A tyrosine sits on one of the target's helices, offering both a ring to pack against and a hydroxyl for hydrogen bonding. It belongs to a TetR-family transcriptional regulator from Dehalococcoides mccartyi, and facing it is a three-helix minibinder of 92 residues. Every structure and outcome here is a computer prediction, with nothing measured.

The target: MLDSYRKIIEAKMPFEEKLETLFFSQEALTQQYQGELMETSAKHYPVIQEYIDNYWGERRDNLIGKLLAEGKAGGYIRPDLSLEGFFFYYQIVRRGVYAIPNIAERMLSKPQLMPEVISVAIHGLRG

The starting binder: SAAYDRFEQLLNEIEEADRATGRGFLEARRRLRRGEDPSAAKRQFSEGFSRYKERVREAKAVIDDLAEAGEGEVLERVIALYLQRMIESAQQ

A model of the two together, with the target as the first chain:
């Protein structure tokens, strides 16, 4: 999970493709099902969620910070966007993707829509 | 125990299915963008994702069955294994 994020964030690929992969990756779908196994485990052993949150919190924040810094340096992200603001936006988009039924099949049927959404994220609706 | 061994095997299969699913999805996207035939890659994705979901459901059932049976020691061991696998994955 964190390893998949790290590999994408640290990869040498165009920032727009990197962001598209993080928003629309198949890893987001499998992570959803791993979250269900976590919930089942926590139902019987609630402290497990606390272990995971403590372990992942700092590592996740560091990785998202790297992504934001790259976006600013490359001119894709406004220099005044805070880490908190970027994280909040990132989570809104990811939660929206998780909520779409059969999102993986939809992405494969009209793959051009994914870069279009990324263009909106970077440039806004105006352009 | 038999439950622990089954749960461990389920975790191995979950990890393998996750990798196969990811490979199929990325390859299907790559082929579609290049105008190539994605059919084999789409099949790999669909089969891997279906297997992933099924194995996760089975792993959840092992946990629930152990809890219902009052097998607290084995239940603790399988949950500890799951936590260990998550931590190891994050460290790579």
């Amino acid at each position: 999970m964190l390893d998949s994020y790290r590999k994408i964030i640290e990869a040498k690929m165009p920032f727009e493709e990197k962001l598209e992969t993080l928003f629309f990756s198949q890893e987001a779908l499998t992570q959803q099902y791993q979250g269900e196994l976590m919930e089942t485990s926590a139902k019987h052993y609630p402290v497990i969620q606390e272990y995971i949150d403590n372990y992942w919190g700092e590592r996740r924040d560091n990785l998202i910070g790297k992504l934001l810094a790259e976006g600013k340096a490359g001119g894709y992200i406004r220099p005044d966007l805070s880490l908190e603001g970027f994280f909040f936006y990132y989570q809104i988009v990811r939660r929206g993707v998780y909520a779409i039924p059969n999102i993986a099949e939809r992405m494969l049927s009209k793959p051009q829509l994914m870069p279009e959404v990324i263009s909106v994220a970077i440039h806004g609706l105006r352009g | 125990s038999a439950a622990y061994d089954r749960f461990e095997q389920l975790l191995n299969e979950i990890e393998e299915a996750d990798r196969a699913t990811g490979r199929g999805f990325l390859e299907a996207r790559r082929r579609l963008r290049r105008g190539e035939d994605p059919s084999a890659a789409k099949r790999q994705f669909s089969e891997g994702f279906s297997r992933y979901k099924e194995r996760v459901r089975e792993a959840k059932a092992v946990i629930d069955d152990l809890a219902e049976a009052g097998e607290g020691e084995v239940l603790e061991r399988v949950i500890a294994l799951y936590l260990q696998r998550m931590i190891e994955s994050a460290q790579q």

That tyrosine is the target's Tyr33, which lies against the binder's second helix. Each trial mutates the best design so far, initially the starting binder, and is compared with it.

Does aspartate in place of Glu15, with tyrosine in place of Phe25, improve predicted binding? No, it makes it worse. Position 15 has no steady contact either way. Phe25, on the first helix, packs against the target's Ala104, Met107 and Leu108; tyrosine keeps only Leu108 and hydrogen-bonds to the backbone of the target's Phe24. That bond may not repay the lost packing.

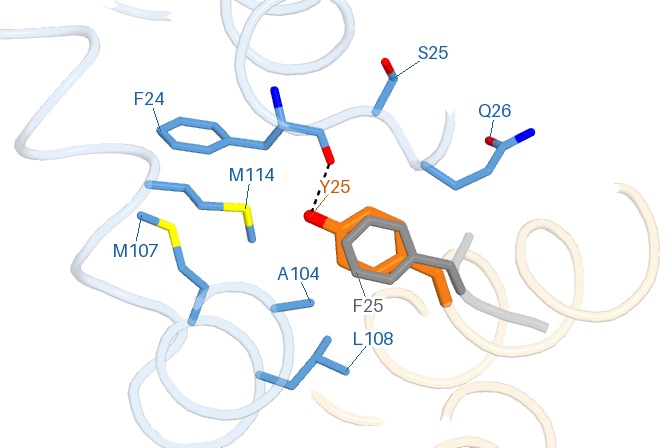
Tyrosine in place of Phe25 near the target's Phe24, Ala104, Met107 and Leu108, with the old side chain gray, the new one orange and target residues blue. Each close-up shows one of several predicted models, with close polar atoms joined by dashes; a bond that most other predictions lack is treated as absent in the text.

What happens with tyrosine in place of Phe25, leucine in place of Asp64, alanine in place of Ile87 and aspartate in place of Gln91? Predicted binding erodes sharply, and no reliable pose emerges. Leucine cannot keep Asp64's salt bridge to the target's Lys43, and the last two positions only graze its Tyr55, but no single mutation can be blamed.

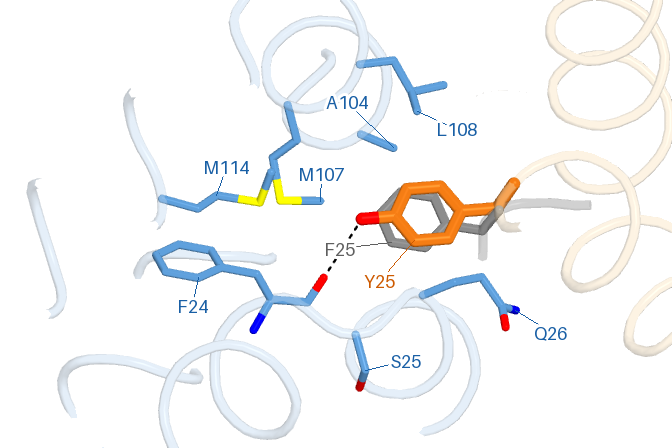
Tyrosine in place of Phe25, with the target's Phe24, Ala104, Met107 and Leu108.

Might asparagine in place of Arg33, methionine in place of Lys53, serine in place of Ala67 and glutamine in place of Glu76 bind more poorly? Yes, poorer binding is expected. The last three keep their contacts, but the short, neutral asparagine loses the salt bridge to the target's Glu20, a plausible cause. The binder's Phe25 also slips off the target's Ala104.

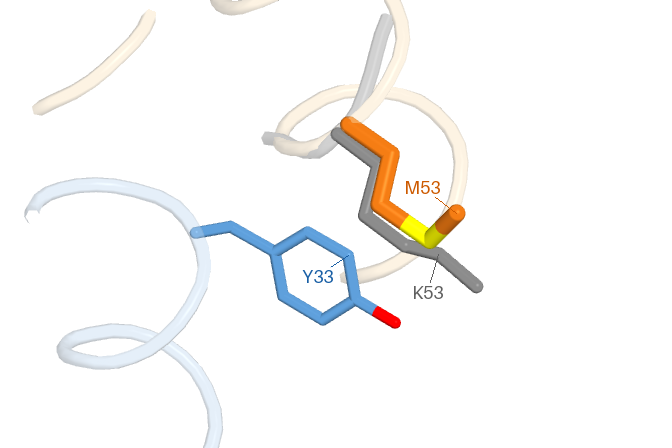
Methionine in place of Lys53, beside the target's Tyr33.

Do histidines in place of Asp64 and Gln92 help? No, predicted binding worsens. His64 gives up the salt bridge to the target's Lys43. At the binder's tail, His92 keeps a backbone hydrogen bond to the target's Arg6 but leaves its Asp3. The binder's Arg29 also loses its salt bridge to the target's Glu20.

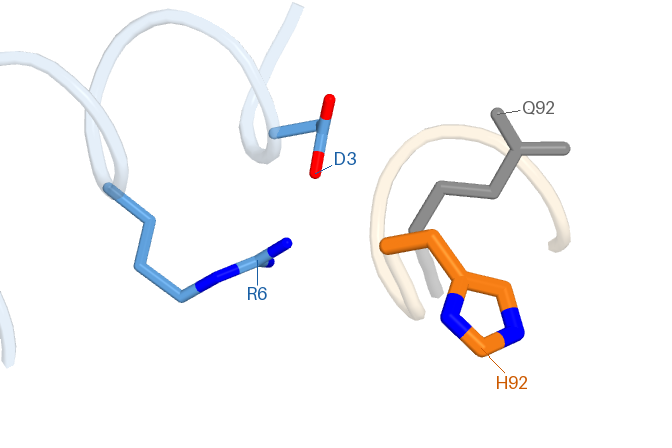
Histidine in place of Gln92, with the target's Asp3 and Arg6.

How do aspartate in place of Arg29 and glutamine in place of Phe45 change things? Modelled binding falls steeply, leaving no trustworthy pose. Aspartate puts a negative charge where arginine pairs with the target's Glu20, and glutamine puts a polar group where a ring packs against its Ala104 and Leu108. Either could be costly.

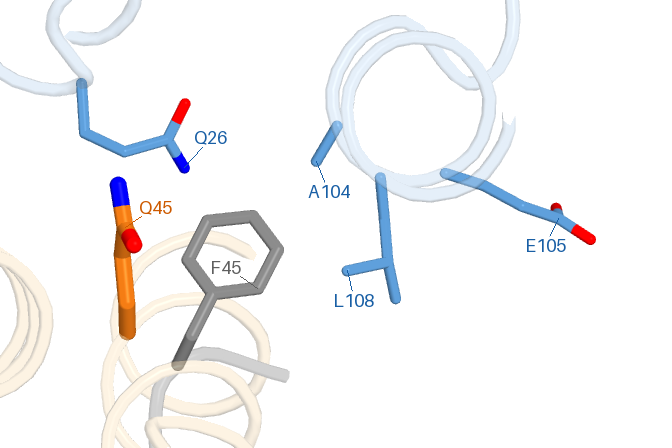
Glutamine in place of Phe45, near the target's Ala104 and Leu108.

Might tryptophan in place of Phe45, with valine in place of Gln92, weaken binding? No, it should be similar. The larger ring trades the target's Leu108 for Gln26 and Glu105, keeps Ala104 and hydrogen-bonds to Gln26. Valine merely brushes the target's Arg6. Gains and losses seem to cancel, and these mutations are not kept.

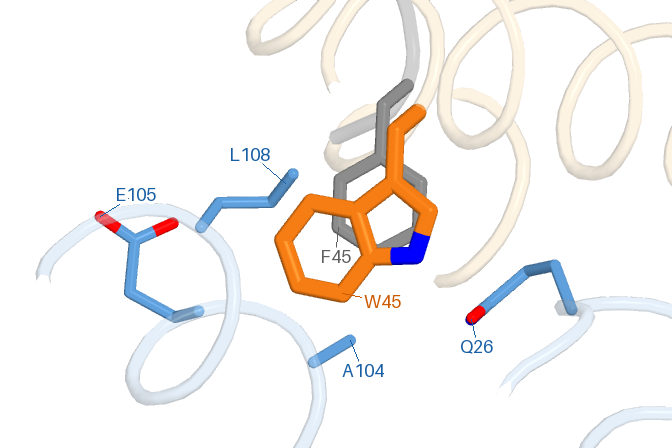
Tryptophan in place of Phe45, among the target's Gln26, Ala104, Glu105 and Leu108.

Does it help to put leucine in place of Ile14, tryptophan in place of Gly72, methionine in place of Leu83 and tyrosine in place of Met86? No, predicted binding is worse. The first three change no contacts. On the third helix, Tyr86 keeps the target's Met38 but leaves Ile48 and Ile52 for Met1 and Trp56, so a rigid ring may fit less well than flexible methionine.

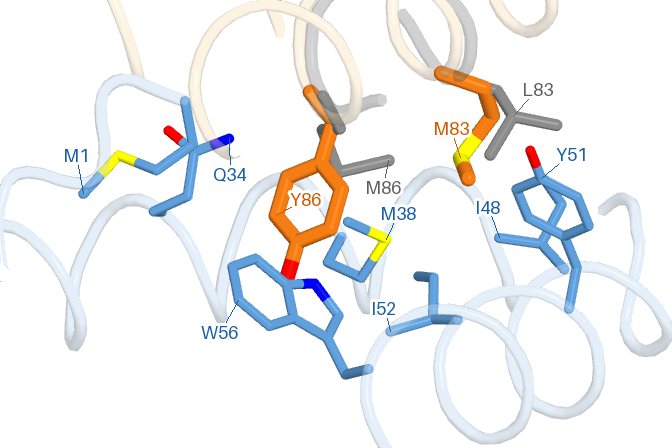
Tyrosine in place of Met86 and methionine in place of Leu83, near the target's Met38, Ile48, Tyr51 and Trp56.

What comes of valine in place of Leu11, lysine in place of Asp64, alanine in place of Glu76 and glutamate in place of Ser89? Computed binding erodes. Only position 64 changes its own contacts, bringing a positive charge toward the target's Lys43 and losing the salt bridge. Repulsion may contribute, though the binder's Phe25, Arg29 and Tyr82 lose contacts too.

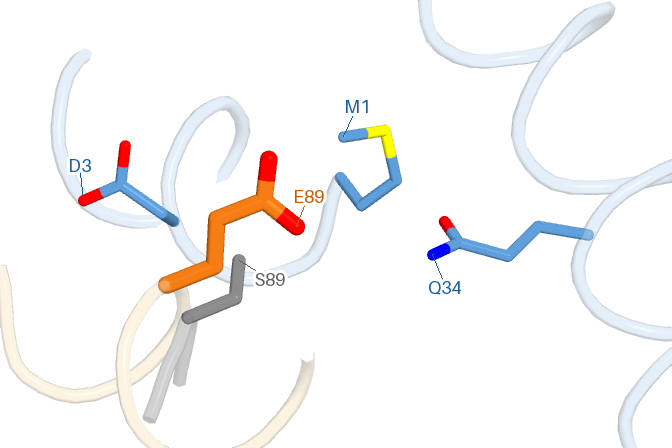
Glutamate in place of Ser89, near the target's Met1, Asp3 and Gln34.

Might valine in place of Ile14, tyrosine in place of Phe45, phenylalanine in place of Tyr52 and glutamine in place of Leu83 bind more poorly? Yes, far poorer binding is expected, with no credible pose. Three changes look conservative, while glutamine brings an amide to the target's largely nonpolar Ile48, Tyr51 and Ile52. It is a suspect, but is never tested alone.

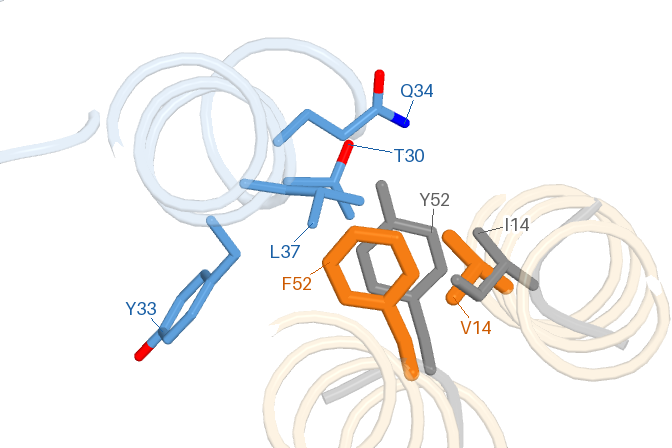
Phenylalanine in place of Tyr52 and valine in place of Ile14, with the target's Thr30, Tyr33 and Leu37.

Do glycine in place of Asp18, tyrosine in place of Lys60, methionine in place of Glu76 and glutamate in place of Gln92 improve matters? No, predicted binding is much worse, and the pose becomes uncertain. Tyrosine cannot reproduce Lys60's salt bridge to the target's Glu36, and glycine may loosen the first helix.

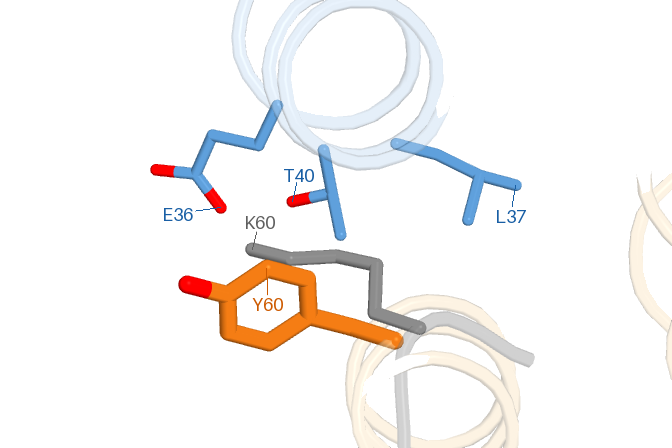
Tyrosine in place of Lys60, by the target's Glu36, Leu37 and Thr40.

What is the effect of glutamate in place of Ala20, tyrosine in place of Phe25, histidine in place of Gly72 and serine in place of Tyr82? Predicted binding stays about where it is. Positions 20 and 72 hardly engage, and Tyr25 now packs against the target's Gln26, Met107 and Leu108. Serine gives up most of Tyr82's packing on the target's Leu37, Met38 and Ser41, hinting that this ring is dispensable, though new hydrogen bonds elsewhere may compensate.

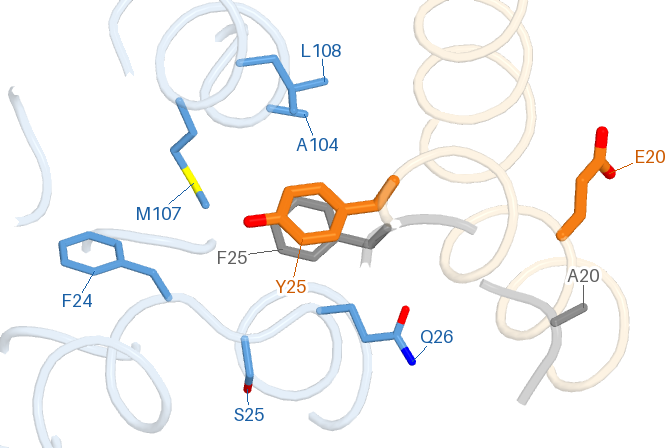
Tyrosine in place of Phe25 and glutamate in place of Ala20, with the target's Gln26, Met107 and Leu108.

Might glutamate in place of Lys42, valine in place of Phe45, leucine in place of Tyr82 and arginine in place of Met86 weaken binding? Yes, that is the prediction. The pose shifts, with position 42 leaving the target's Leu108, position 45 its Ala104, and position 86 its Ile48 and Ile52. Leu82 still packs, and the binder's Ile14 and Glu15 reach the target's Tyr33, apparently too little to offset the losses.

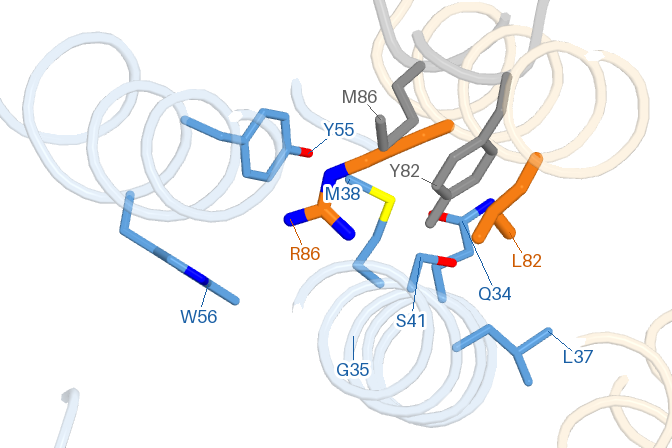
Arginine in place of Met86 and leucine in place of Tyr82, near the target's Gln34, Leu37 and Met38.

Does asparagine in place of Asp64, with valine in place of Ile87, improve predicted binding? No, it is roughly neutral, so the starting binder remains the best design so far. Valine settles against the target's Tyr55, while salt bridges to its Lys43 and Glu20 disappear. Those losses alone therefore seem unlikely to explain the earlier declines.

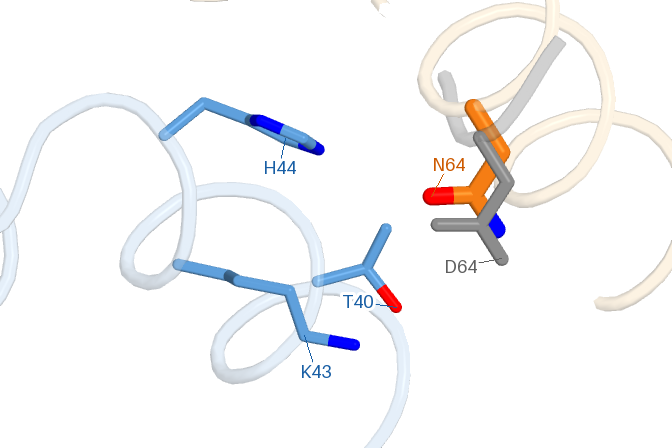
Asparagine in place of Asp64, with the target's Thr40, Lys43 and His44.

How does tyrosine in place of Phe25 fare with arginine in place of Tyr52? It boosts predicted binding, and both mutations are carried forward. The pose shifts, and Tyr25 packs against the target's Phe24 and Met114. Arg52 leaves the target's Thr30 and Tyr33 to pack against Leu29 and hydrogen-bond to its backbone, while the binder's Ile14 and Glu15 take up that tyrosine. Given its mixed history, Tyr25's value probably depends on its company.

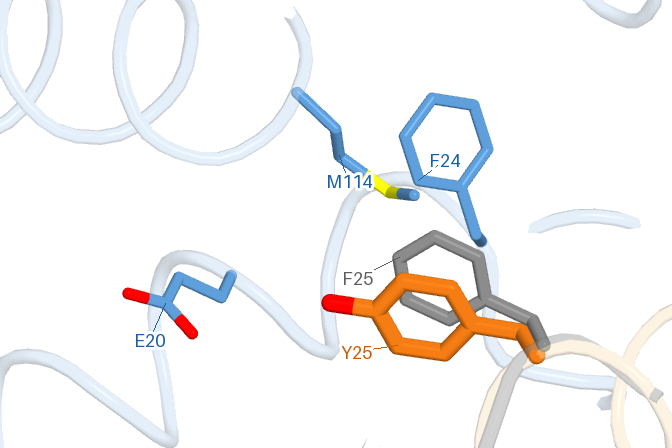
Tyrosine in place of Phe25, with the old binder laid onto the new pose, near the target's Glu20, Phe24 and Met114.

Might tyrosine in place of Arg29, phenylalanine in place of Lys42, tyrosine in place of Lys53 and leucine in place of Met86 bind more poorly? Yes, poorer binding is expected. Tyr29 swaps the salt bridge to the target's Glu20 for a hydrogen bond, and Leu86 leaves its Gln34, Met38 and Trp56 for Ile52. The rings at 42 and 53 add packing, but the pose moves, and Tyr53 meets the target's Tyr33 as the binder's Ile14 and Glu15 lose it. Added bulk may unseat the first helix.

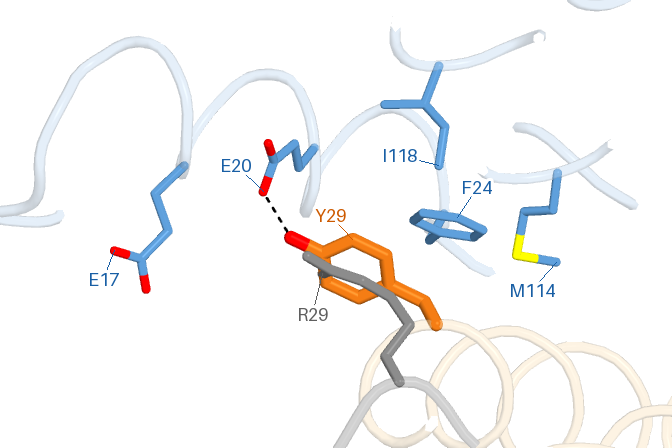
Tyrosine in place of Arg29, near the target's Glu17, Glu20 and Met114.

Do aspartate in place of Glu15, serine in place of Leu32 and alanines in place of Lys42 and Tyr82 help? Yes, predicted binding improves, making this the best design so far. Asp15 keeps the hydrogen bond to the target's Tyr33, Ala42 still meets its Leu108, and Ser32 has no steady contact. Ala82 surrenders hydrogen bonds to the target's Leu37 and Ser41, so these contacts hardly explain the gain. Smaller side chains may let the helices settle, since the binder's Asp18 gains a hydrogen bond to the target's Thr30 and Tyr25 reaches its Met107.

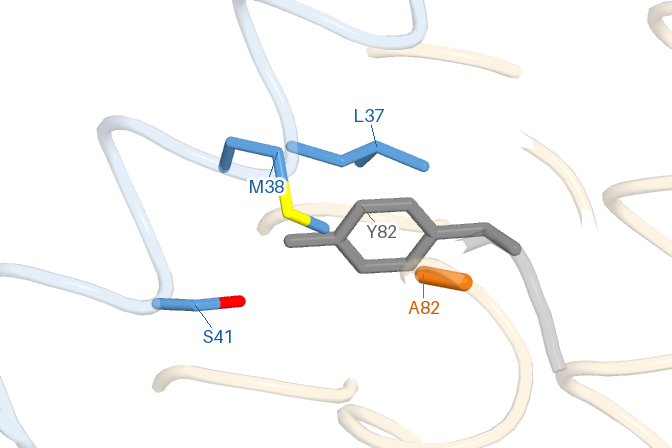
Alanine in place of Tyr82, facing the target's Leu37, Met38 and Ser41.

What follows from threonine in place of Asp18, alanine in place of Gly22, tyrosine in place of Leu26 and histidine in place of Arg52? Predicted binding rises, and these mutations are kept. Thr18 loses the hydrogen bonds to the target's Thr30 but packs against its Gln26 and Leu29. Ala22, a better helix former than glycine, meets the target's Ser25 and Gln26, and Tyr26 reaches its Leu2. Histidine's compact polar ring packs among the target's Leu29, Tyr33 and Tyr98, hydrogen-bonding to the last. The binder's Arg29 also regains the salt bridge to the target's Glu20, lost in the previous trial. The credit belongs to the set.

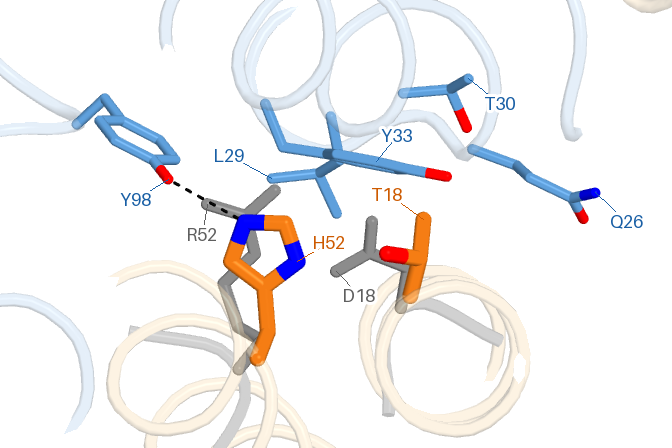
Threonine in place of Asp18 and histidine in place of Arg52, with the target's Gln26, Leu29, Thr30, Tyr33 and Tyr98.

That design is the best overall, with a confidently modelled interface and far better predicted binding than the start: SAAYDRFEQLLNEIDEATRATARGYYEARRRSRRGEDPSAAARQFSEGFSRHKERVREAKAVIDDLAEAGEGEVLERVIALALQRMIESAQQ

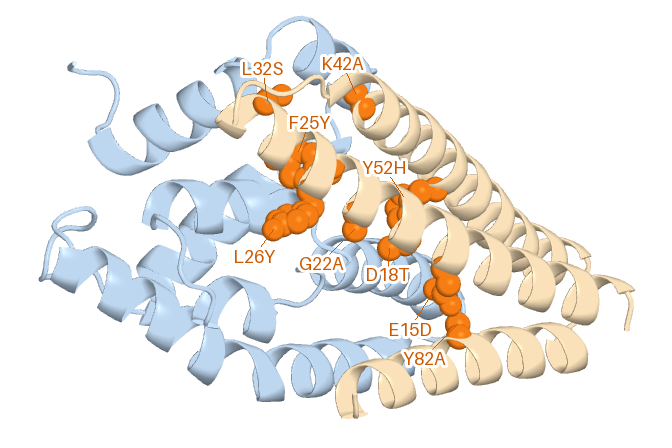
The final complex, target pale blue and binder pale orange, with side chains that differ from the start as orange spheres.

So what does this target want? Although mutations always come in groups here, the predictions favor surrounding its Tyr33 with the binder's nonpolar Ile14 and Val56, a hydrogen-bonding acid at 15, and histidine at 52, which also reaches the target's Tyr98. They favor rings at binder positions 25, 45 and 49 around the target's Phe24, and small side chains at 18 and 22 beside its Gln26.

Charges should be complementary, with the binder's Arg29 and Arg33 facing the target's Glu20, and Lys60 facing its Glu36. Asp64 suits the target's Lys43, though asparagine appears tolerable. On the third helix, the predictions favor nonpolar side chains at 79 and 83 and methionine at 86, while alanine suffices at 82, as it does at 42 on the second helix.

They count against designs that reverse charges at 29 or 64, put glutamine in the packing positions 45 or 83, replace Met86, or add rings at 42 and 53 together. A contact gained in one place is worth judging by what it does to the rest of the pose.